The starting design is a 113-residue nanobody that the modelling cannot place with confidence on its target, a DUF6894 domain-containing protein from Rhizobium radiobacter.

Starting nanobody: QVQLVESGGGLVQPGRSLRLSCAASGYKLSDFYNAWYRQAPGKQRELVASISSDGRTDYADSVKGRFTISRDNGKNTVYLQMNSLKPEDTAVYYCNVLPDIYWGQGTQVTVSS

Target, possibly one domain of the full protein: MPRYFFHVRDAEGLSVDTEGAMLSDDERACIEAVQAAREMLAEKILKNEVVDGAEFEVVRGDGVLVAKIPLKSVVRFE

This is the structural model for those sequences.
Amino acid sequence: MPRYFFHVRDAEGLSVDTEGAMLSDDERACIEAVQAAREMLAEKILKNEVVDGAEFEVVRGDGVLVAKIPLKSVVRFE
Amino acid sequence: QVQLVESGGGLVQPGRSLRLSCAASGYKLSDFYNAWYRQAPGKQRELVASISSDGRTDYADSVKGRFTISRDNGKNTVYLQMNSLKPEDTAVYYCNVLPDIYWGQGTQVTVSS
């Protein structure tokens, strides 16, 4: 199973995921990243924090950039 | 808000080709994992082809060599070129960004003589 890294980029820079997770494929990695983004966004909302354009960067262990997932993109508005 | 609109489906004879399009609004496609899925009647939806943010592609074994996924960032559109179509390719084809969240309405592809 490939290893995937879920880095977080915001206005202050990149928070690097050094551990990563073993996942079956790119699709699963994106599903996990969406869930993580929803959790992080919910926490920011509860704390009345600015989202400030934060996003996950999903990188496979071979260096492939699979996706960028802005926290705002994982919630539906009207 | 993300919206996806598929087009290009139709009824074709075996051995012919079709090109499906998925036009997106509300986001920049090149930032995301983009995929085509299909669902035949009575079957589960299956992944057909995917393209990563940096352009790496992957395909289901059943379509390798016949289908090609591509992306035009200037038009914010993902394509599925389907060559050498077979009756077993008959299905509704969906484009997807962010699994579990953004799906198009689907476009019907029917391969029959």

All structures and outcomes here come from computation, not from measurement. Residues are numbered sequentially along each chain, without an antibody scheme, and belong to the binder unless marked as the target's. Each step mutates the incumbent, the best design so far, within its binding loops (CDR1, CDR2 and CDR3).

## Step 1: positions 52 and 102

Is the Ser52Thr, Tyr102Asp variant an upgrade or a downgrade? A large predicted upgrade, and it becomes the incumbent.

The binder now has a defined pose. In CDR2, Thr52 rests against target Val64 and Val66, which plausibly suit its added methyl group. In CDR3, the negative Asp102 forms a salt bridge with target Arg76. Either or both could account for the gain.

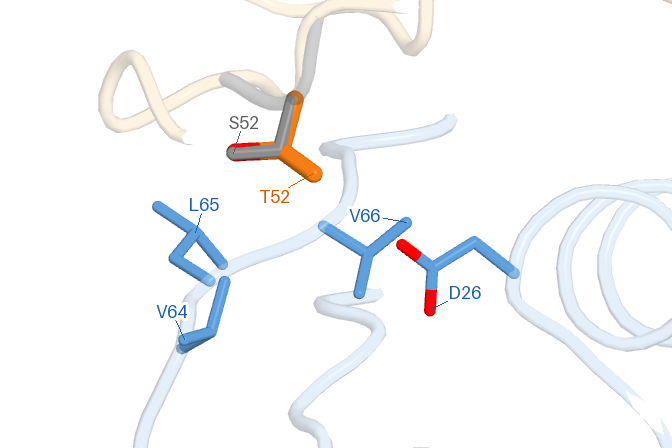
Ser52Thr near target Asp26, Val64, Leu65 and Val66, with the old side chain gray, the new one orange and target residues blue. Only one of the repeated predictions is pictured each time, with dashes for its possible hydrogen bonds; the text follows the consensus of the predictions, so the two can differ.

## Step 2: positions 33, 53 and 100

Is binding preserved, improved or reduced following Tyr33Phe, Ser53Ala and Asp100Gly? Improved, by prediction, and all three carry forward.

Phe33 in CDR1 and Ala53 each shed a hydroxyl but keep their partners. The ring lies against target Asp26, Glu27, Cys30 and Val66, while Ala53 hydrogen-bonds backbone to backbone with target Leu65 and Val66. Gly100 gives up a salt bridge to target Arg38 and a hydrogen bond to target Arg76. Meanwhile Tyr27 and Phe32 reach target Ser73, and Pro99 reaches target Glu27, so a better overall fit may outweigh those losses.

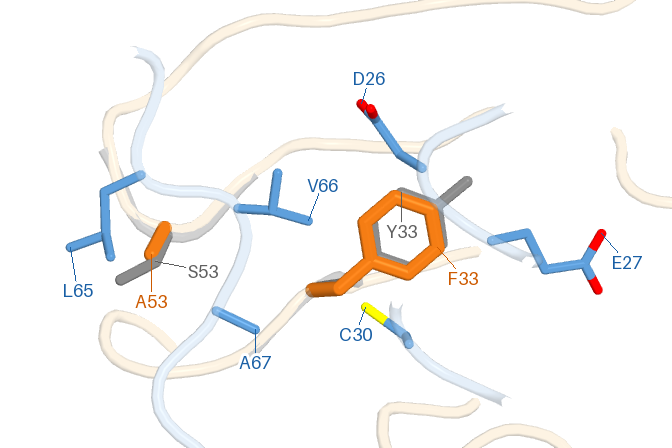
Tyr33Phe and Ser53Ala with target Asp26, Glu27, Cys30, Leu65 and Val66.

## Step 3: positions 53, 99 and 102

If we introduce Ala53Gly, Pro99Thr and Asp102Tyr, should the binder improve? No, expect a steep decline.

In the incumbent, Ala53 pairs with the target backbone, Pro99 lies on the target helix at Glu27, Cys30 and Ile31, and Asp102 now only grazes target Arg76. The variant has no reliable pose, so contacts cannot identify the cause.

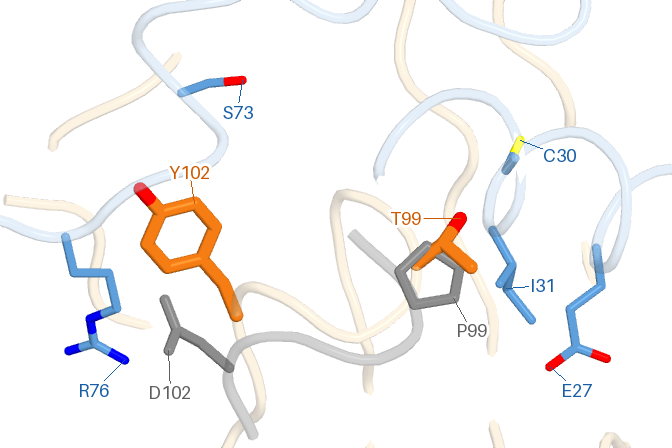
Pro99Thr and Asp102Tyr with target Glu27, Cys30, Ile31, Ser73 and Arg76.

## Step 4: positions 52, 53 and 54

True or false: would Thr52Val, Ala53Trp and Asp54Val boost affinity? False; predicted affinity falls sharply.

These positions hold target Val64 through Val66 in the incumbent, with Asp54 hydrogen-bonded to the backbone of target Leu65. The variant cannot be placed confidently. Perhaps this closely paired segment cannot accept so much added bulk and lost polarity.

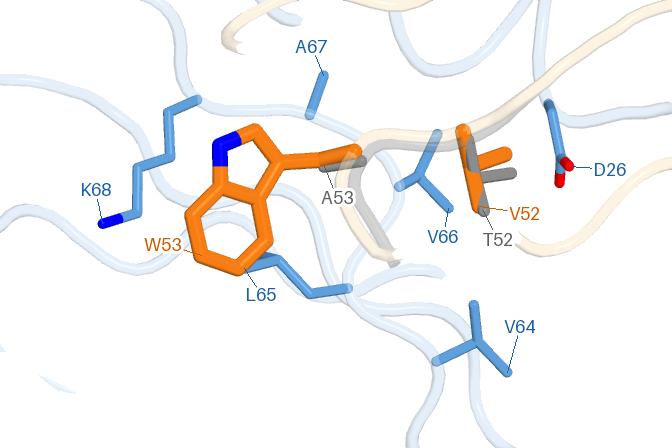
Ala53Trp and Thr52Val with target Asp26 and Val64 through Lys68.

## Step 5: positions 32, 52 and 101

Is the effect of Phe32Leu, Thr52Ser and Ile101Glu on affinity positive, negative or null? Strongly negative, as computed.

Leu32 loses the ring's contacts with target Pro70 and Ser73, and Ser52 keeps target Val66 but loses Val64. Where Ile101 meets target Val34 and Val74, Glu101 merely brushes target Arg38. Reduced nonpolar packing is a likely common thread.

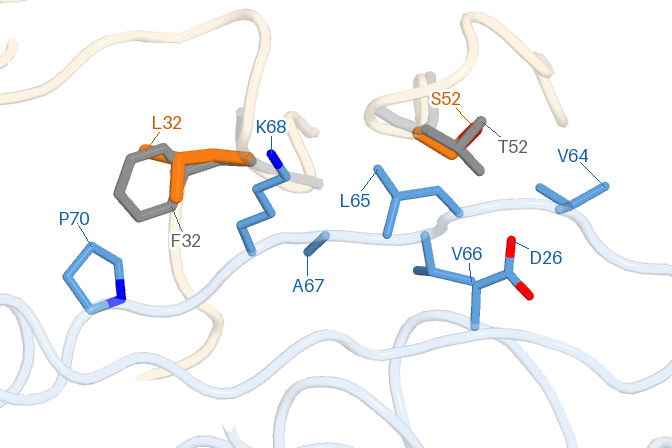
Phe32Leu and Thr52Ser with target Val64 through Lys68 and Pro70.

## Step 6: positions 53, 99 and 101

Do Ala53Leu, Pro99Asn and Ile101Phe make an upgrade or a downgrade? A large predicted downgrade.

Leu53 keeps the backbone pairing and adds target Ala67 and Lys68, while Phe101 trades target Val34 for Val75 and Arg76. However, Asn99 loses proline's seat on the helix, Tyr27 loses its packing with target Ser73, and Asp31 loses its backbone bond and packing with target Lys68. Larger side chains may gain local contacts at their neighbours' expense.

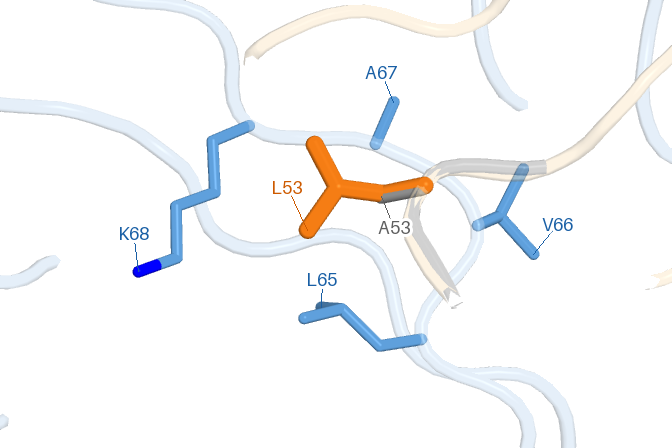
Ala53Leu beside target Leu65 through Lys68.

## Step 7: positions 31 and 102

Is binding preserved, improved or reduced following Asp31Lys and Asp102Gly? Greatly reduced in the model.

No dependable pose emerges. Asp31 normally sits against target Lys68, so a lysine there could bring like charges together. Gly102 also removes a negative charge near target Arg76.

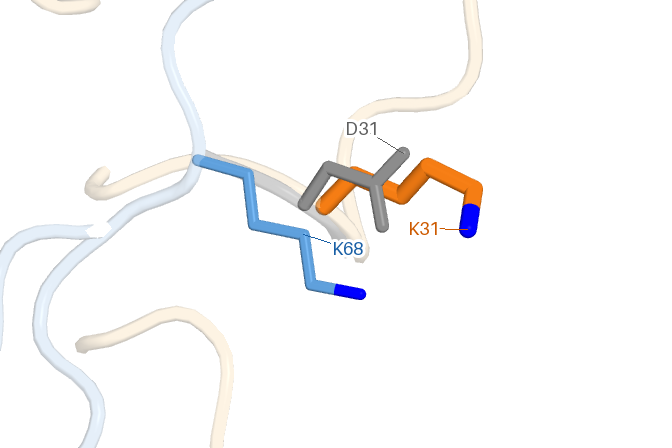
Asp31Lys beside target Lys68, with the variant laid onto the earlier design's pose.

## Step 8: positions 29, 34 and 99

Should we expect Leu29Val, Asn34Thr and Pro99Gly to improve the binder? Yes, improvement is expected, and this variant becomes the incumbent.

Positions 29 and 34 make no lasting target contact before or after, and Gly99 only skims the helix where proline packs. Ala53 gains target Ala67 and Leu98 gains target Cys30, but Phe32 loosens from target Pro70 and Ser73, and Ile101 from target Val74. The contacts do not clearly explain the gain; loop shape may contribute.

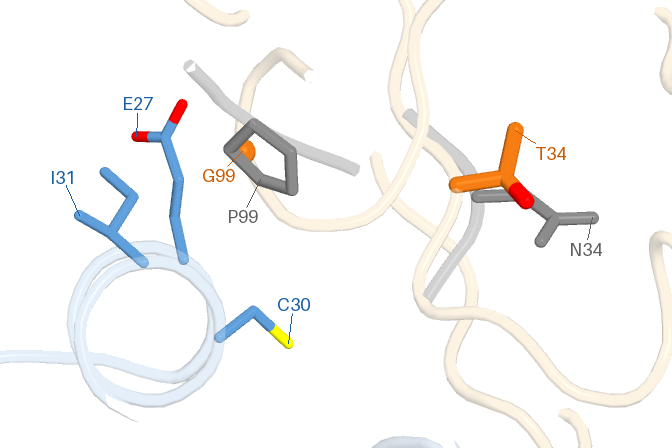
Pro99Gly and Asn34Thr with target Glu27, Cys30 and Ile31.

## Step 9: positions 33, 53 and 99

True or false: would Phe33Tyr, Ala53Gly and Gly99Leu raise affinity? False; modelled affinity drops steeply.

Tyr33 keeps the same partners, but Gly53 retains only its backbone bond to target Val66, losing Leu65 and Ala67. Leu99 makes only glancing contacts, and Leu98 leaves target Val34 and Ile69 for Glu27. Both CDR2 and CDR3 appear less well seated.

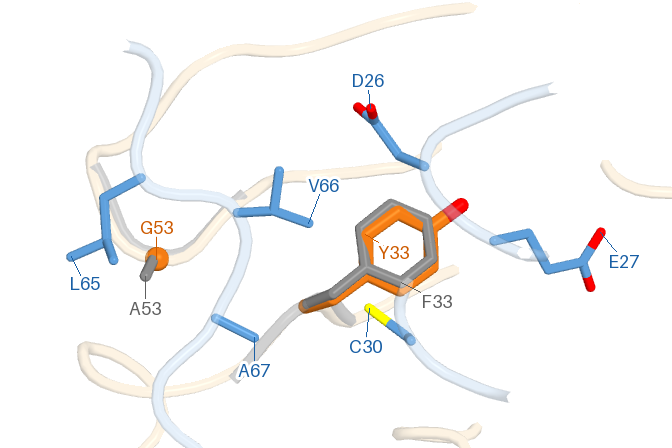
Phe33Tyr and Ala53Gly with target Asp26, Glu27, Cys30 and Leu65 through Ala67.

## Step 10: positions 27, 32 and 54

Is the effect of Tyr27Lys, Phe32Trp and Asp54Glu positive, negative or null? Negative, by a wide predicted margin.

Tyr27 lies against target Pro70 and Ser73 and hydrogen-bonds to the backbone of target Lys72 and Ser73. Lys27 keeps only a faint touch on that proline. Trp32 settles on target Ser73 and Glu54 preserves aspartate's contacts, though Ala53 loses target Ala67. The missing tyrosine is a plausible cause, but it is not tested alone.

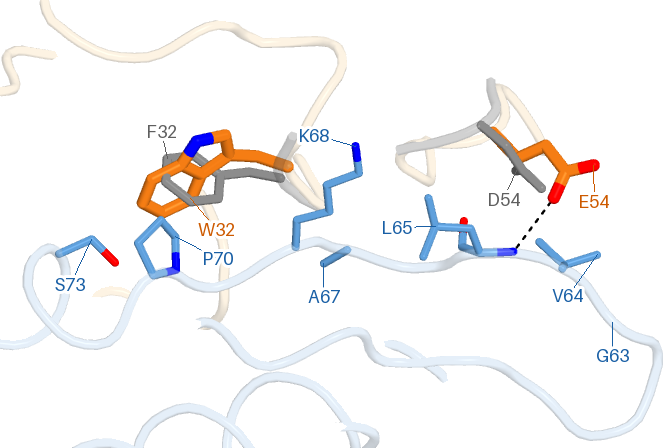
Asp54Glu and Phe32Trp with target Val64, Leu65, Lys68, Pro70 and Ser73.

## Step 11: positions 27, 54 and 98

Is the Tyr27Phe, Asp54Tyr, Leu98Phe variant an upgrade or a downgrade? A severe computed downgrade.

Its placement is uncertain, so explanations are tentative. Phe27 lacks tyrosine's hydrogen-bonding hydroxyl, Tyr54 adds bulk by target Leu65, and Phe98 may not fit where leucine nestles among target Cys30, Val34 and Ile69.

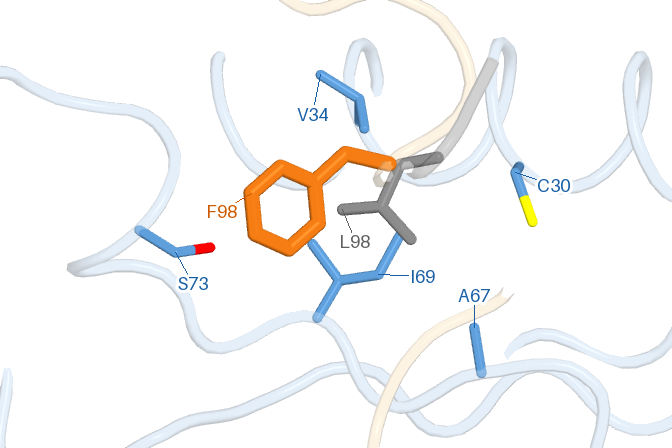
Leu98Phe with target Cys30, Val34, Ala67, Ile69 and Ser73.

## Step 12: positions 27, 31 and 53

Do Tyr27Phe, Asp31Glu and Ala53Gly preserve, improve or reduce binding? They are predicted to reduce it greatly.

Each mutation looks mild, yet each alters a residue that hydrogen-bonds to the target backbone along the stretch from Leu65 to Ser73. With no trustworthy pose for the variant, their effects cannot be traced.

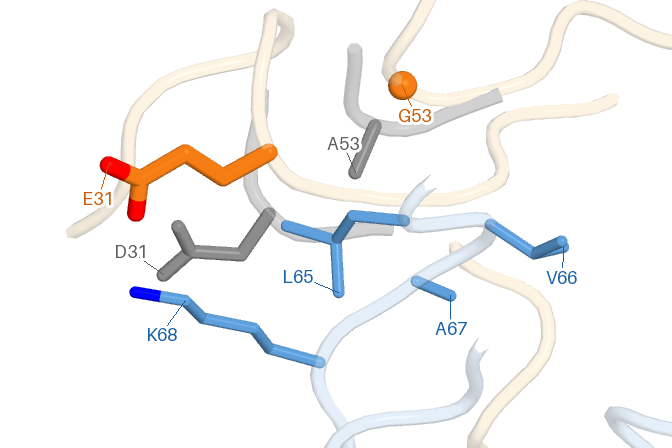
Ala53Gly and Asp31Glu with target Leu65 through Lys68.

## Step 13: positions 32 and 33

If we introduce Phe32Trp and Phe33Trp, should the binder improve? No, expect a decline.

Trp32 turns light contacts into packing with target Ser73 and a hydrogen bond to the backbone of target Lys68, while Trp33 finds no new partners. Elsewhere, packing disappears between Asp31 and target Lys68, framework Leu47 and target Glu27, and Ala53 and target Ala67. The bigger rings may nudge these apart.

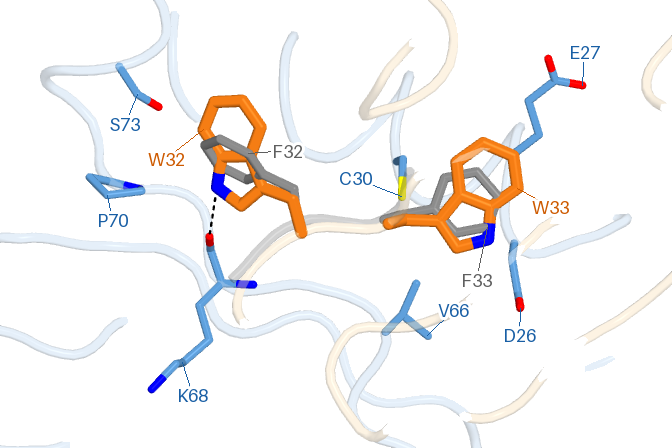
Phe33Trp and Phe32Trp with target Asp26, Glu27, Cys30, Val66, Lys68 and Ser73.

## Step 14: positions 54 and 99

True or false: would Asp54Ser and Gly99Lys boost affinity? False; computed affinity is far lower.

Ser54 keeps the hydrogen bonds to target Leu65 but loses Val64, and Lys99 finds no steady partner where glycine skims the helix. Asp31, Leu47 and Ala53 lose the same packing as in step 13. Keeping the hydrogen bonds seems insufficient when the surrounding fit loosens.

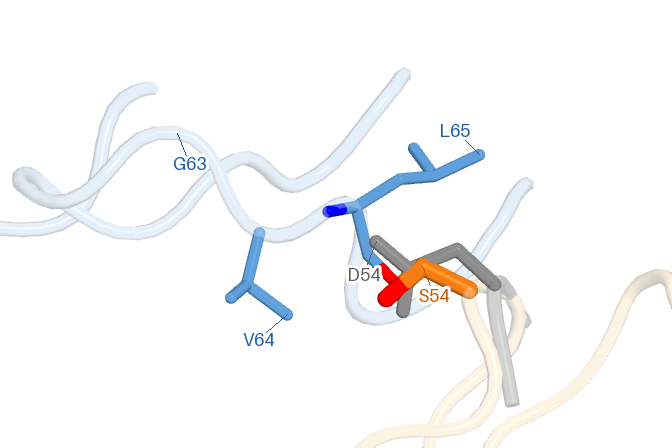
Asp54Ser beside target Gly63, Val64 and Leu65.

## Step 15: positions 27, 33 and 98

Is the effect of Tyr27Arg, Phe33Leu and Leu98Ile positive, negative or null? Strongly negative, by prediction.

Arg27 hydrogen-bonds to target Ser73 but loses Pro70 and Lys72. Ile98 exchanges target Val34 and Ile69 for Glu27, while Leu33 and framework Tyr37 and Leu47 stop packing against that glutamate. Side-chain shape appears to matter here as well as hydrophobicity.

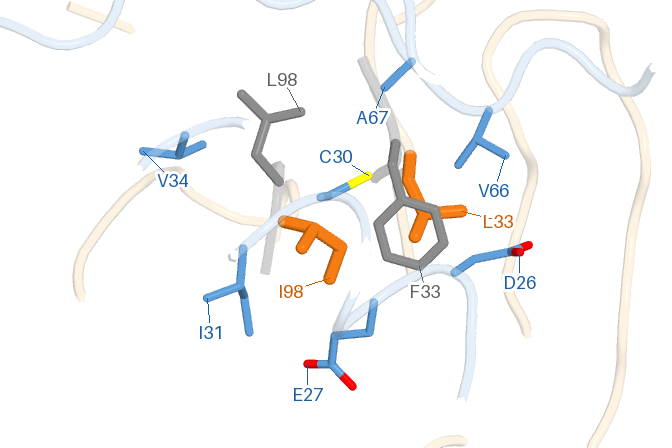
Phe33Leu and Leu98Ile with target Asp26, Glu27, Cys30, Val34 and Val66.

## Step 16: positions 52, 54 and 102

Do Thr52Ser, Asp54Ser and Asp102Tyr make an upgrade or a downgrade? A large modelled downgrade.

Both serines lose target Val64, and Ala53 loses its backbone bond to target Leu65 and its contact with target Ala67. Tyr102 replaces this incumbent's salt bridge to target Arg76 with packing and a hydrogen bond at target Ser73. Phe32 and Ile101 regain target Pro70 and Val74 respectively, apparently too little to compensate.

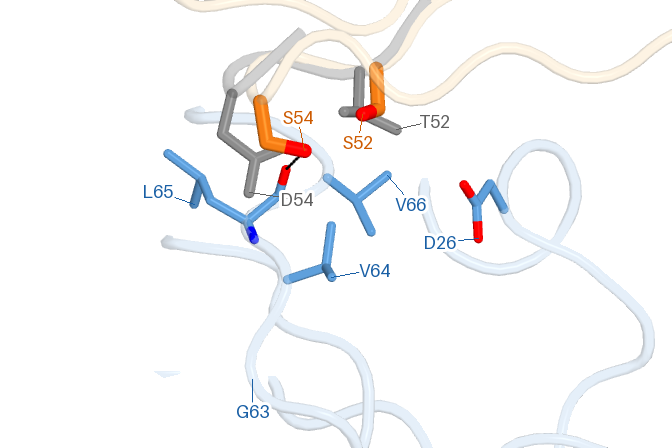
Thr52Ser and Asp54Ser with target Asp26 and Gly63 through Val66.

## Step 17: positions 31, 53 and 99

Is binding preserved, improved or reduced following Asp31Asn, Ala53Val and Gly99Asp? Much reduced, as predicted.

Val53 keeps its backbone bonds and adds packing with target Val66, but Asn31 loses its bond to target Lys68 and Asp99 makes only faint contacts. Phe33 trades target Glu27 for Ala67, and Leu98 again leaves target Val34 and Ile69, suggesting a shift across the interface.

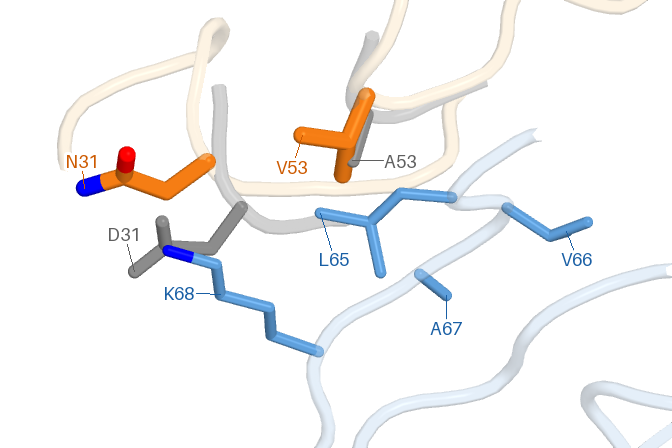
Ala53Val and Asp31Asn with target Leu65 through Lys68.

## What this target wants

The best design is the incumbent from step 8, predicted to bind far better than the start. It carries Leu29Val, Tyr33Phe, Asn34Thr, Ser52Thr, Ser53Ala, Pro99Gly, Asp100Gly and Tyr102Asp.

Final nanobody: QVQLVESGGGLVQPGRSLRLSCAASGYKVSDFFTAWYRQAPGKQRELVASITADGRTDYADSVKGRFTISRDNGKNTVYLQMNSLKPEDTAVYYCNVLGGIDWGQGTQVTVSS

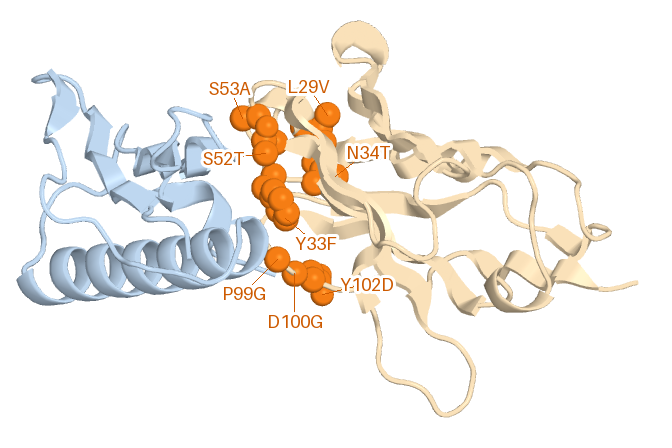
The final complex, with the target pale blue, the binder pale orange and side chains that differ from the start as orange spheres.

Because mutations always come in groups, preferences at single positions are inferences. The predictions favor a CDR2 paired with the target backbone at Leu65 and Val66, using threonine at 52, a small alanine at 53 and aspartate at 54. Thr52, Asp54 and Arg56 cover target Val64, and Asp31 extends the pairing to target Lys68.

Against the target helix, they favor phenylalanine at 33 and leucine at 98, the latter bridging target Cys30, Val34 and Ile69, with framework Tyr37 and Leu47 on target Glu27. They also favor tyrosine's ring and hydroxyl at 27 for target Pro70, Lys72 and Ser73, an acid at 102 for target Arg76, and glycines at 99 and 100.

The predictions disfavor combinations that put glycine or larger hydrophobic residues at 53, serine at 52, tryptophan at 32 or 33, or bulky or polar side chains at 99. The same holds for those that replace Tyr27, Asp31, Asp54 or Leu98, even with close chemical relatives.